Researcher: The target is an IrrE N-terminal-like domain-containing protein from Lactobacillaceae: MTPIEKLMSTHPNIKYTFRDDFPPKLGGLTYDNEIMINKNRPASDQYQILLEELAHLETSVGDITKESTPSERQQENYARSLALEKAVTLDGLIYCFNDGLWELSEMAEYFNVSGDFILKALDHYRTKRGLIFKYHGYLFDLRRNVNLTKLEP

The starting nanobody, numbered sequentially like the target, is: QVQLQESGGGLVQPGGSLRLSCAASGRTISDYIASWFRQAPGKEREFVATADSEDGYTFYADSVQGRFTVSRDNAKNTVYLQMNSLKPEDTAVYYCAIFKVYGDTSYPDYWGQGTQVTVSS

Backbone model:
């Protein structure tokens, strides 16, 4: 099961449509409970677009509380940060560390996203959690890139 | 603050034609993607047609391809839906919406109140 197929399976109440007649610049179009994705985009782009579209649906329609006051810019930034966390998880970074996938290209292949997307995710974690933090028995050091140390009890 | 007002709905016989208009006020819509949707009684709202903001790109739901034409007149701040060869299955409230584009994706920014189209013999 591909990452995009797995992601769609966890949101079964959404109608997914892959269209081949979108203008090149439009990657996706979302309304109500339907997500339309540009089929002519690369597979990694389609996955990243779906992550962002689902994050927007969660923030605006039916997951928790609709945002009534934040600017359009703040809403987009929040949705992008949710998409980054859904794709580049801390558990996934632990897997990469333990399996010897330390090059950016190797992580990009594992997460099925671009290398730039991973760099943005690391920047997001730096802002949200700080440069050094603990998670599931690992010390994450993000001061230069991503370094992990397994913590012993 | 943007307001969208649909007009042009009504009762028409099968095989007939109608032209819907969606006039926008409060903001120029030339940078927005403009779309038409419809909702039949007891059904979910469904996509009908889209006019992109650039290069005159249009795309349609399969059920209306070849029968409906979406267009826009940015000088009049208006979007149109020409509906030909109408069928009873086209009976619905028709909504226009404009979409804010965020990089590669887009989401509805404003919706109109809807206009009723009834196709009945």
């Amino acid at each position: 099961m591909t990452p995009i197929e797995k992601l769609m399976s966890t949101h079964p109440n959404i109608k997914y449509t892959f269209r081949d007649d979108f203008p090149p610049k439009l990657g996706g179009l979302t309304y109500d409970n339907e997500i339309m994705i540009n089929k002519n985009r690369p597979a990694s782009d389609q996955y990243q677009i779906l992550l962002e579209e689902l994050a927007h649906l969660e923030t605006s329609v039916g997951d928790i509380t609709k945002e009534s006051t934040p600017s359009e810019r703040q809403q987009e930034n929040y949705a992008r940060s949710l998409a980054l966390e859904k794709a580049v998880t801390l558990d996934g970074l632990i897997y990469c560390f333990n399996d010897g996938l330390w090059e950016l290209s190797e992580m990009a292949e594992y997460f099925n996203v671009s290398g730039d997307f991973i760099l943005k995710a690391l920047d997001h974690y730096r802002t949200k959690r700080g440069l050094i933090f603990k998670y599931h028995g690992y010390l994450f050091d993000l001061r230069r890139n991503v370094n992990l140390t397994k913590l012993e009890p | 603050q943007v307001q969208l007002q649909e007009s042009g709905g009504g009762l028409v016989q099968p095989g007939g034609s109608l032209r819907l208009s969606c006039a926008a006020s409060g903001r120029t819509i030339s940078d927005y993607i403009a779309s038409w949707f419809r909702q039949a009684p007891g059904k979910e709202r469904e996509f009908v047609a889209t006019a992109d903001s650039e290069d005159g790109y249009t795309f349609y739901a399969d059920s209306v391809q070849g029968r409906f034409t979406v267009s826009r007149d940015n000088a009049k701040n208006t979007v149109y839906l020409q509906m030909n060869s109408l069928k009873p299955e086209d009976t619905a409230v028709y909504y226009c919406a404009i979409f804010k584009v965020y990089g590669d994706t887009s989401y509805p920014d404003y919706w109109g109140q809807g206009t009723q189209v009834t196709v009945s013999s």

Modeller: All structures and effects on binding here are computed predictions, not laboratory measurements.

Researcher: In the binder's CDR3, Y102 rests against target E76 and T105 against target E53. Is Y102->L + T105->S predicted to bind more strongly or more weakly?

Modeller: Neither, about on par, so the starting design remains the incumbent. L102 still meets E76, and S105 hydrogen-bonds to target E52. Smaller side chains seem tolerable here.

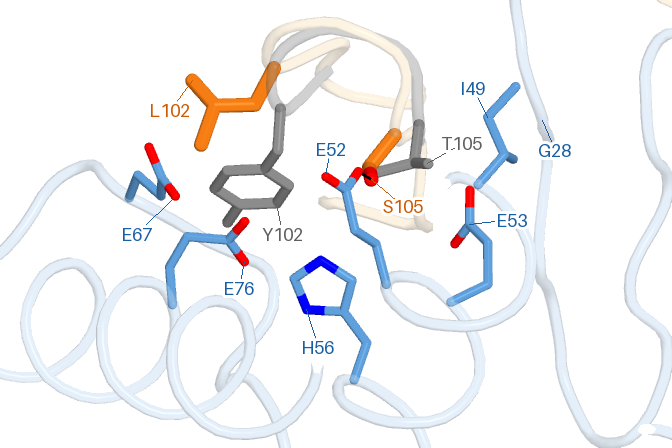
Y102->L + T105->S near target E52, E53 and E76, with old side chains gray, new ones orange and target residues blue. Dashes in these pictures mark polar contacts in a single prediction; some don't hold up in repeat predictions, and the text doesn't count them.

Researcher: CDR3's P108 lies against target Y31. Would P108->M loosen the predicted grip?

Modeller: Yes, greatly. Methionine only grazes target T30 and Y31. Proline probably both fits the aromatic ring and holds the loop in shape.

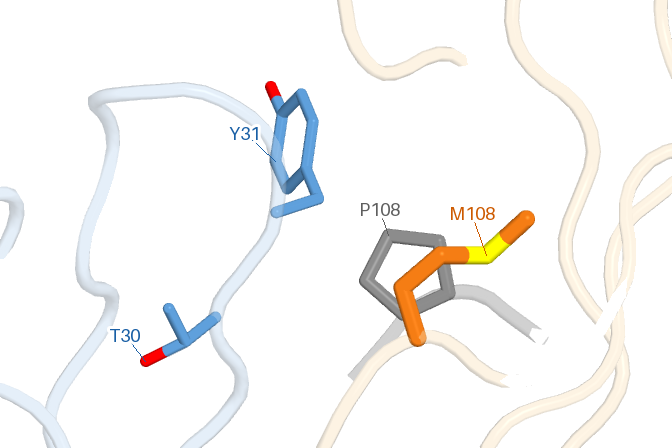
P108->M beside target T30 and Y31.

Researcher: D52 in CDR2 touches target P23, and D109 in CDR3 sits near the like-charged target E72. How does D52->K + D109->V compare with the incumbent?

Modeller: It is predicted to bind worse. V109 meets target L29, but K52 finds no lasting partner. The binder shifts, and framework R45 loses its salt bridge to target D32. Either replacement could be responsible.

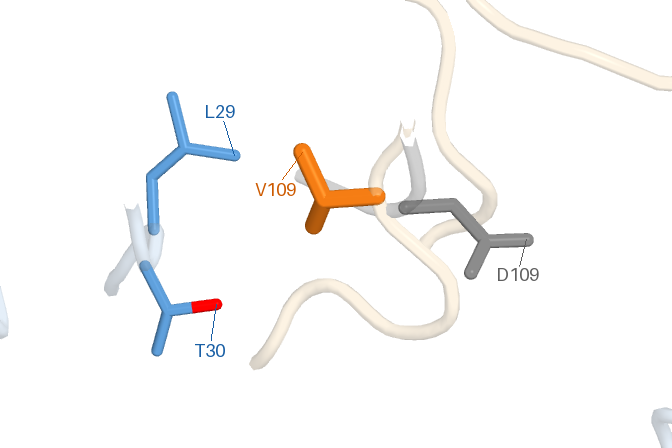
D109->V near target L29 and T30, with the old binder overlaid on the new pose.

Researcher: CDR2's F59 covers target R19, D21, F22, P23 and L26, while binder Y102 touches target E76. If I introduce F59->H + Y102->N, does binding go down?

Modeller: Yes, predicted binding drops sharply, and the mutant cannot be placed reliably. A more polar ring may suit that largely hydrophobic patch poorly, but the replacements cannot be separated.

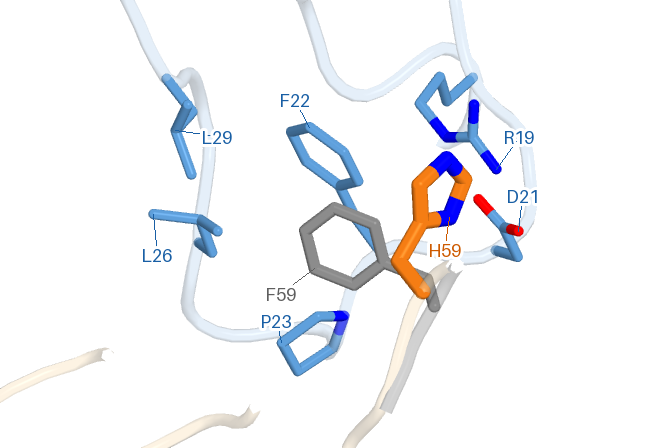
F59->H near target F22, P23 and L26, with the mutant overlaid on the earlier pose.

Researcher: Take Y102->R, at that same contact with target E76. Is its predicted effect enhancing, neutral or detrimental?

Modeller: Enhancing, and this mutant becomes the incumbent. R102 keeps the E76 contact and takes over a salt bridge to target E72 from binder K100. A long, positive side chain plausibly suits this acidic helix.

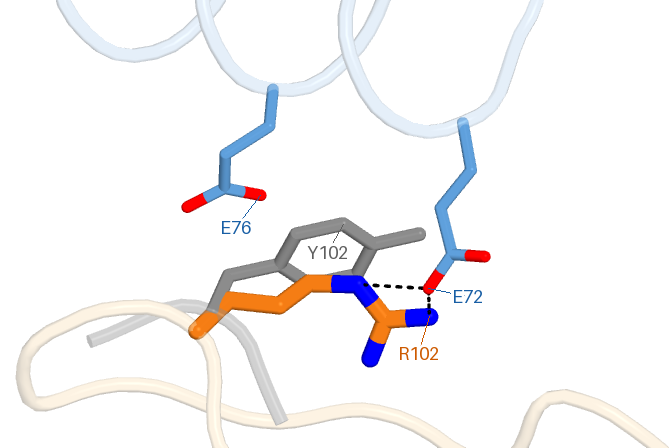
Y102->R beside target E72 and E76.

Researcher: CDR3's D104 pairs its backbone with target G27 and G28, forms a salt bridge with R41 and touches I49. Is D104->G stronger or weaker?

Modeller: Weaker in the prediction. The backbone pairing survives, but the R41 and I49 contacts go, as does binder R102's bridge to target E72. Those losses may explain the decline.

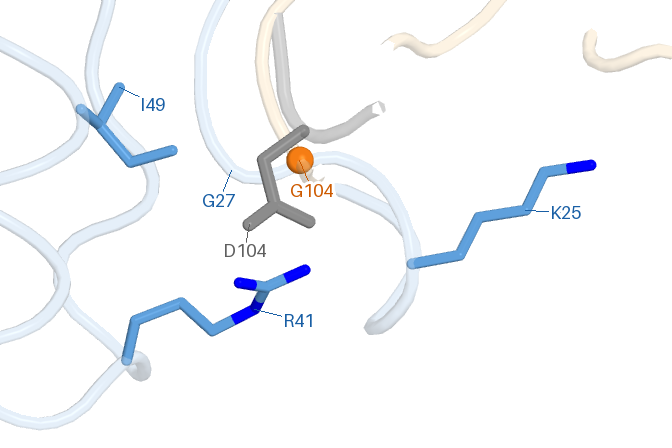
D104->G near target G27, R41 and I49.

Researcher: CDR1's I33 has no stable contact in the incumbent. Would I33->L + D104->G, again removing the side chain facing target R41, lose grip?

Modeller: No, the predicted grip tightens, and both replacements join the incumbent. L33 only brushes target K25, but binder S53 now hydrogen-bonds to K25, V101 reaches target L26, and S106 regains a bond to target G28. Since glycine alone hurts, leucine seems to make the difference, perhaps by resettling neighbouring loops. Its effect without glycine is unknown.

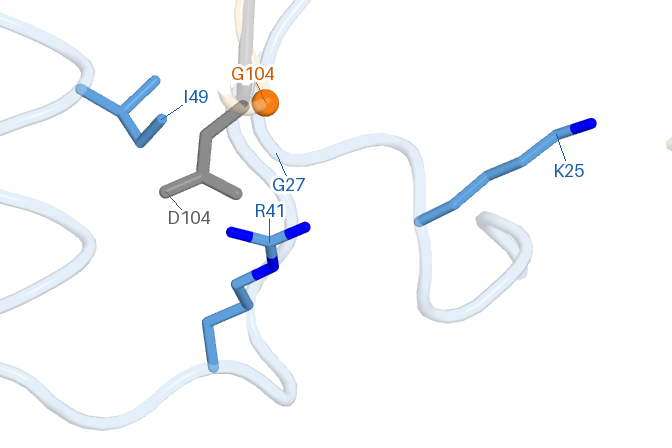
D104->G near target K25, G27, R41 and I49.

Researcher: CDR3's S106 hydrogen-bonds with target G28, T30 and E53, and P108 rests on target Y31. How does S106->A + P108->M compare?

Modeller: Predicted binding is far worse. A106 touches target L29 but keeps only the backbone pairing with G28, and M108 has no steady partner. Methionine is the likelier cause, given its effect alone.

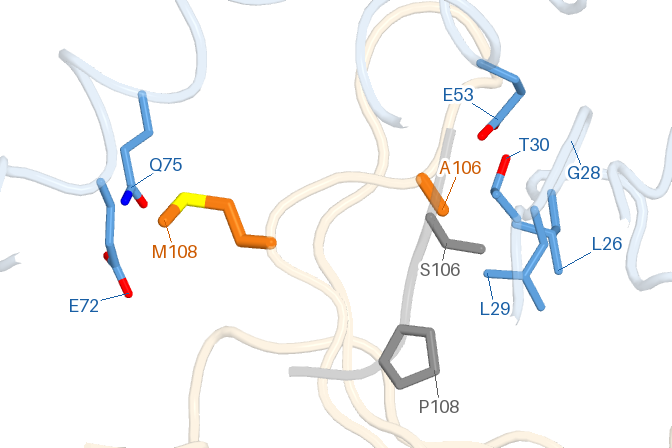
S106->A + P108->M near target G28, L29, T30 and E53.

Researcher: Binder S106 runs along that target strand, while CDR3's Y110 makes no regular contact. With S106->A + Y110->I, does binding go down?

Modeller: Yes, it is expected to drop. A106 keeps the pairing with target G28 and T30, and I110 stays clear of the target. Binder D52 and S53 release target K25, but neither replacement can be singled out.

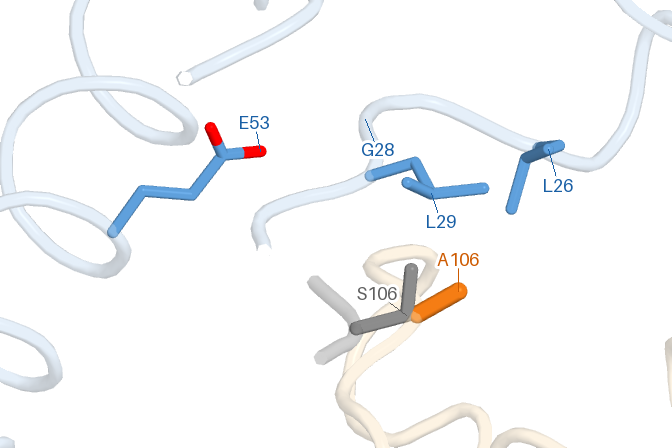
S106->A near target L26, G28 and L29.

Researcher: How would you classify S106->R, at the serine bonded to target G28, T30 and E53?

Modeller: Strongly detrimental, by prediction. R106 keeps the backbone pairing and lies against target L26 and L29, but the bonds to E53 and K25 disappear. A bulky, charged group probably fits badly beside those leucines.

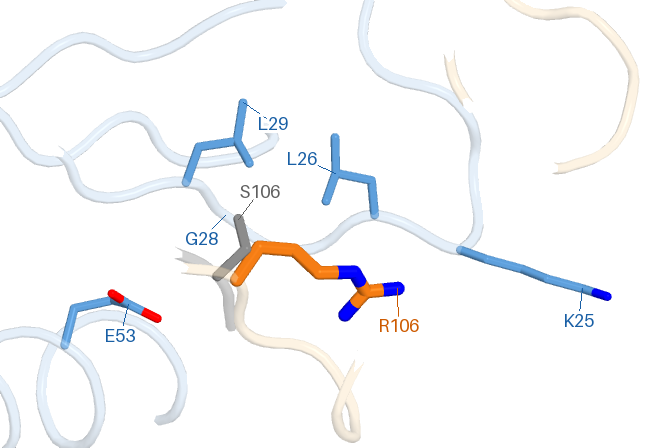
S106->R near target L26, G28 and L29.

Researcher: Binder T105 touches target I49, E52 and E53, next to S106 and its strand bonds. Is T105->A + S106->A stronger or weaker?

Modeller: Neither, it is modelled as about level, and the incumbent stays. A105 still touches E53, and A106 keeps backbone bonds to target G28, T30 and E53. The main chain seems to matter more than either hydroxyl.

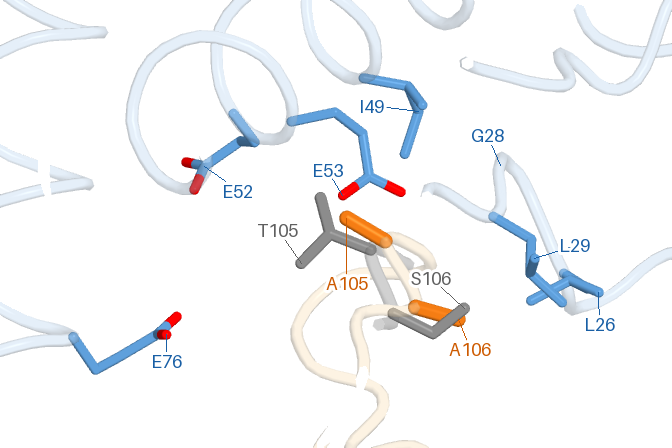
T105->A + S106->A near target G28, L29, E52 and E53.

Researcher: T105 sits on that target helix, and P108 on target Y31. Would T105->A + P108->M lose grip?

Modeller: Yes, the computed grip loosens greatly. A105 touches target E52 and M108 meets target E72 as the binder shifts. Framework F37 and R45 lose their contacts with target Y31 and D32. Every mutant lacking the proline fares badly, which suggests it anchors this arrangement.

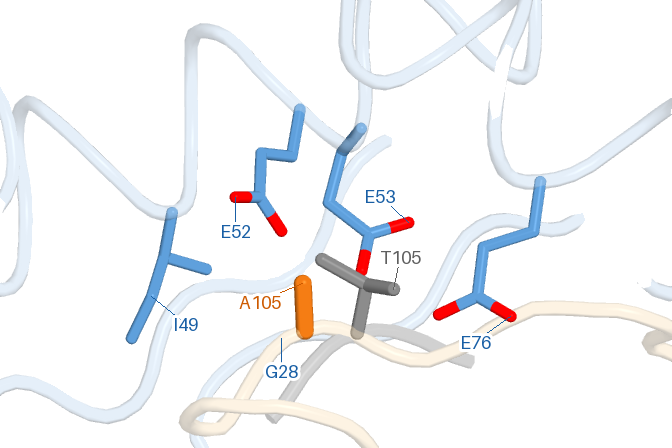
T105->A near target I49, E52 and E53.

Researcher: Binder D52 forms a salt bridge with target K25, and R102 another with target E72. How does D52->G + R102->Y compare?

Modeller: It is predicted to bind far worse. Y102 still touches target E76, but G52 contacts nothing consistently, and binder S53 loses K25. Removing both charge pairs probably matters, though their shares are unclear.

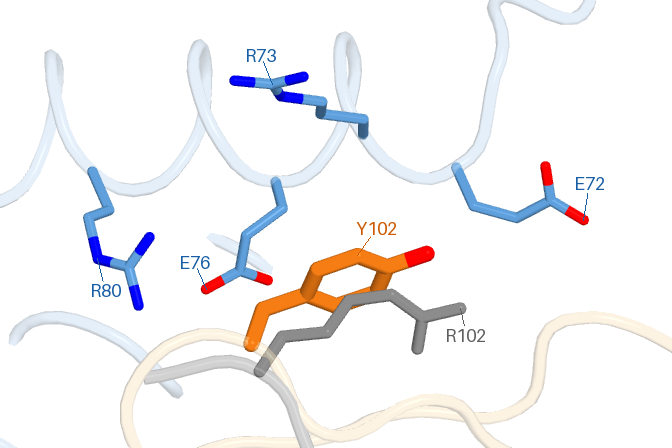
R102->Y near target E72, E76 and R80.

Researcher: If I introduce only Y110->I, where the binder has no steady contact, does binding go down?

Modeller: Yes, the prediction falls. Isoleucine makes no contact either, and the salt bridges to target K25 and E72 pass to binder E54 and K100. Direct contacts don't explain this, though tyrosine may support CDR3. This replacement could account for the decline with S106->A + Y110->I.

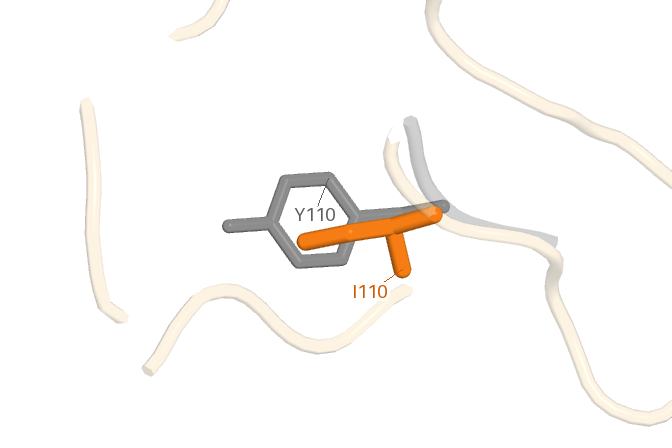
Y110->I, with no target residue close enough to draw.

Researcher: CDR3's F99 leans on target L29. Is F99->A enhancing, neutral or detrimental?

Modeller: Neutral in the prediction, so the incumbent stays. A99 loses that contact and binder R102 loses its bridge to target E72. New contacts, including binder L33 with target L26 and Y107 with target T30, may compensate.

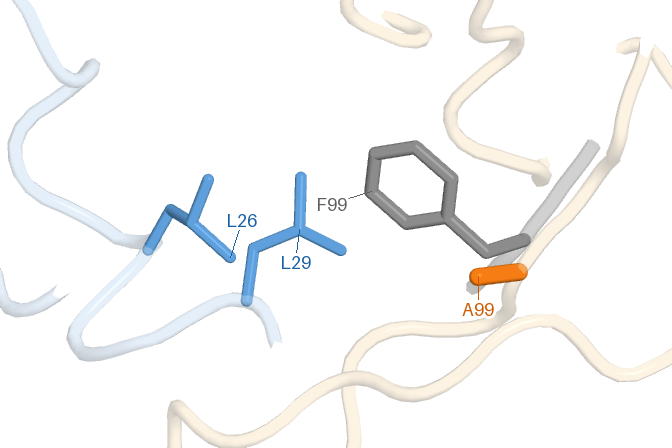
F99->A near target L26 and L29.

Researcher: Binder F59 covers target D21, F22, P23 and L26, and G104 pairs with target G27 and G28. Is F59->Y + G104->N stronger or weaker?

Modeller: Much weaker, as modelled. N104 gains a hydrogen bond to target R41 and touches I49, but Y59 loses L26, and binder Y57 loses contacts with D21 and F22. The added hydroxyl may disturb that patch, though asparagine could also contribute.

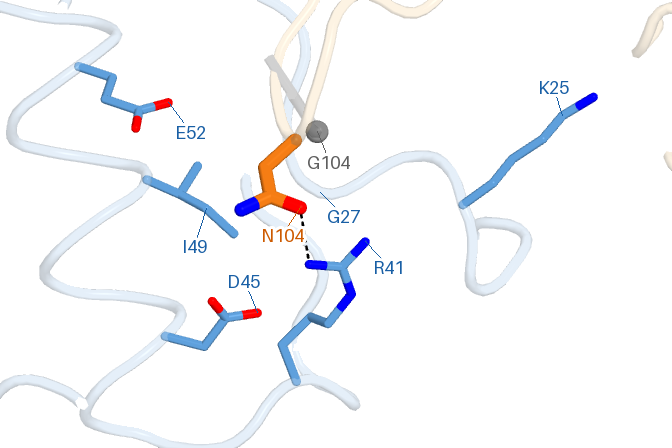
G104->N near target G27, R41 and I49.

Researcher: Which design comes out best, and what does this target want?

Modeller: The best carries I33->L + Y102->R + D104->G. It is predicted to bind better than the start, with moderate confidence in its interface: QVQLQESGGGLVQPGGSLRLSCAASGRTISDYLASWFRQAPGKEREFVATADSEDGYTFYADSVQGRFTVSRDNAKNTVYLQMNSLKPEDTAVYYCAIFKVRGGTSYPDYWGQGTQVTVSS

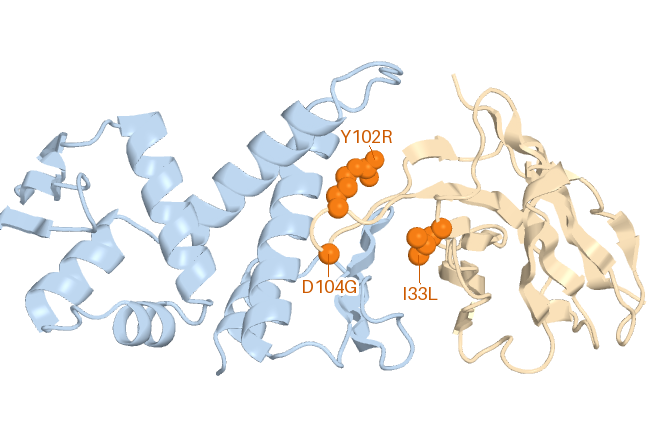
The final complex, with the target pale blue, the binder pale orange and the changed side chains as orange spheres.

The predictions favor a CDR3 whose backbone, at 104 and 106, pairs with target G27, G28 and T30. Small residues suit 105 and 106, and glycine at 104 helps only alongside L33. Binder P108 belongs against target Y31, together with framework F37, F47 and W111, while R45 pairs with target D32.

On either side, they favor arginine at 102 facing target E72 and E76, and aspartate at 52 facing target K25. Binder Y57 and F59 cover the target loop around F22 and P23, although the case for D52 and F59 rests on paired replacements. The ring of F99 appears dispensable. The predictions argue against methionine at 108, arginine at 106, isoleucine for Y110 and, less certainly, more polar rings at 59.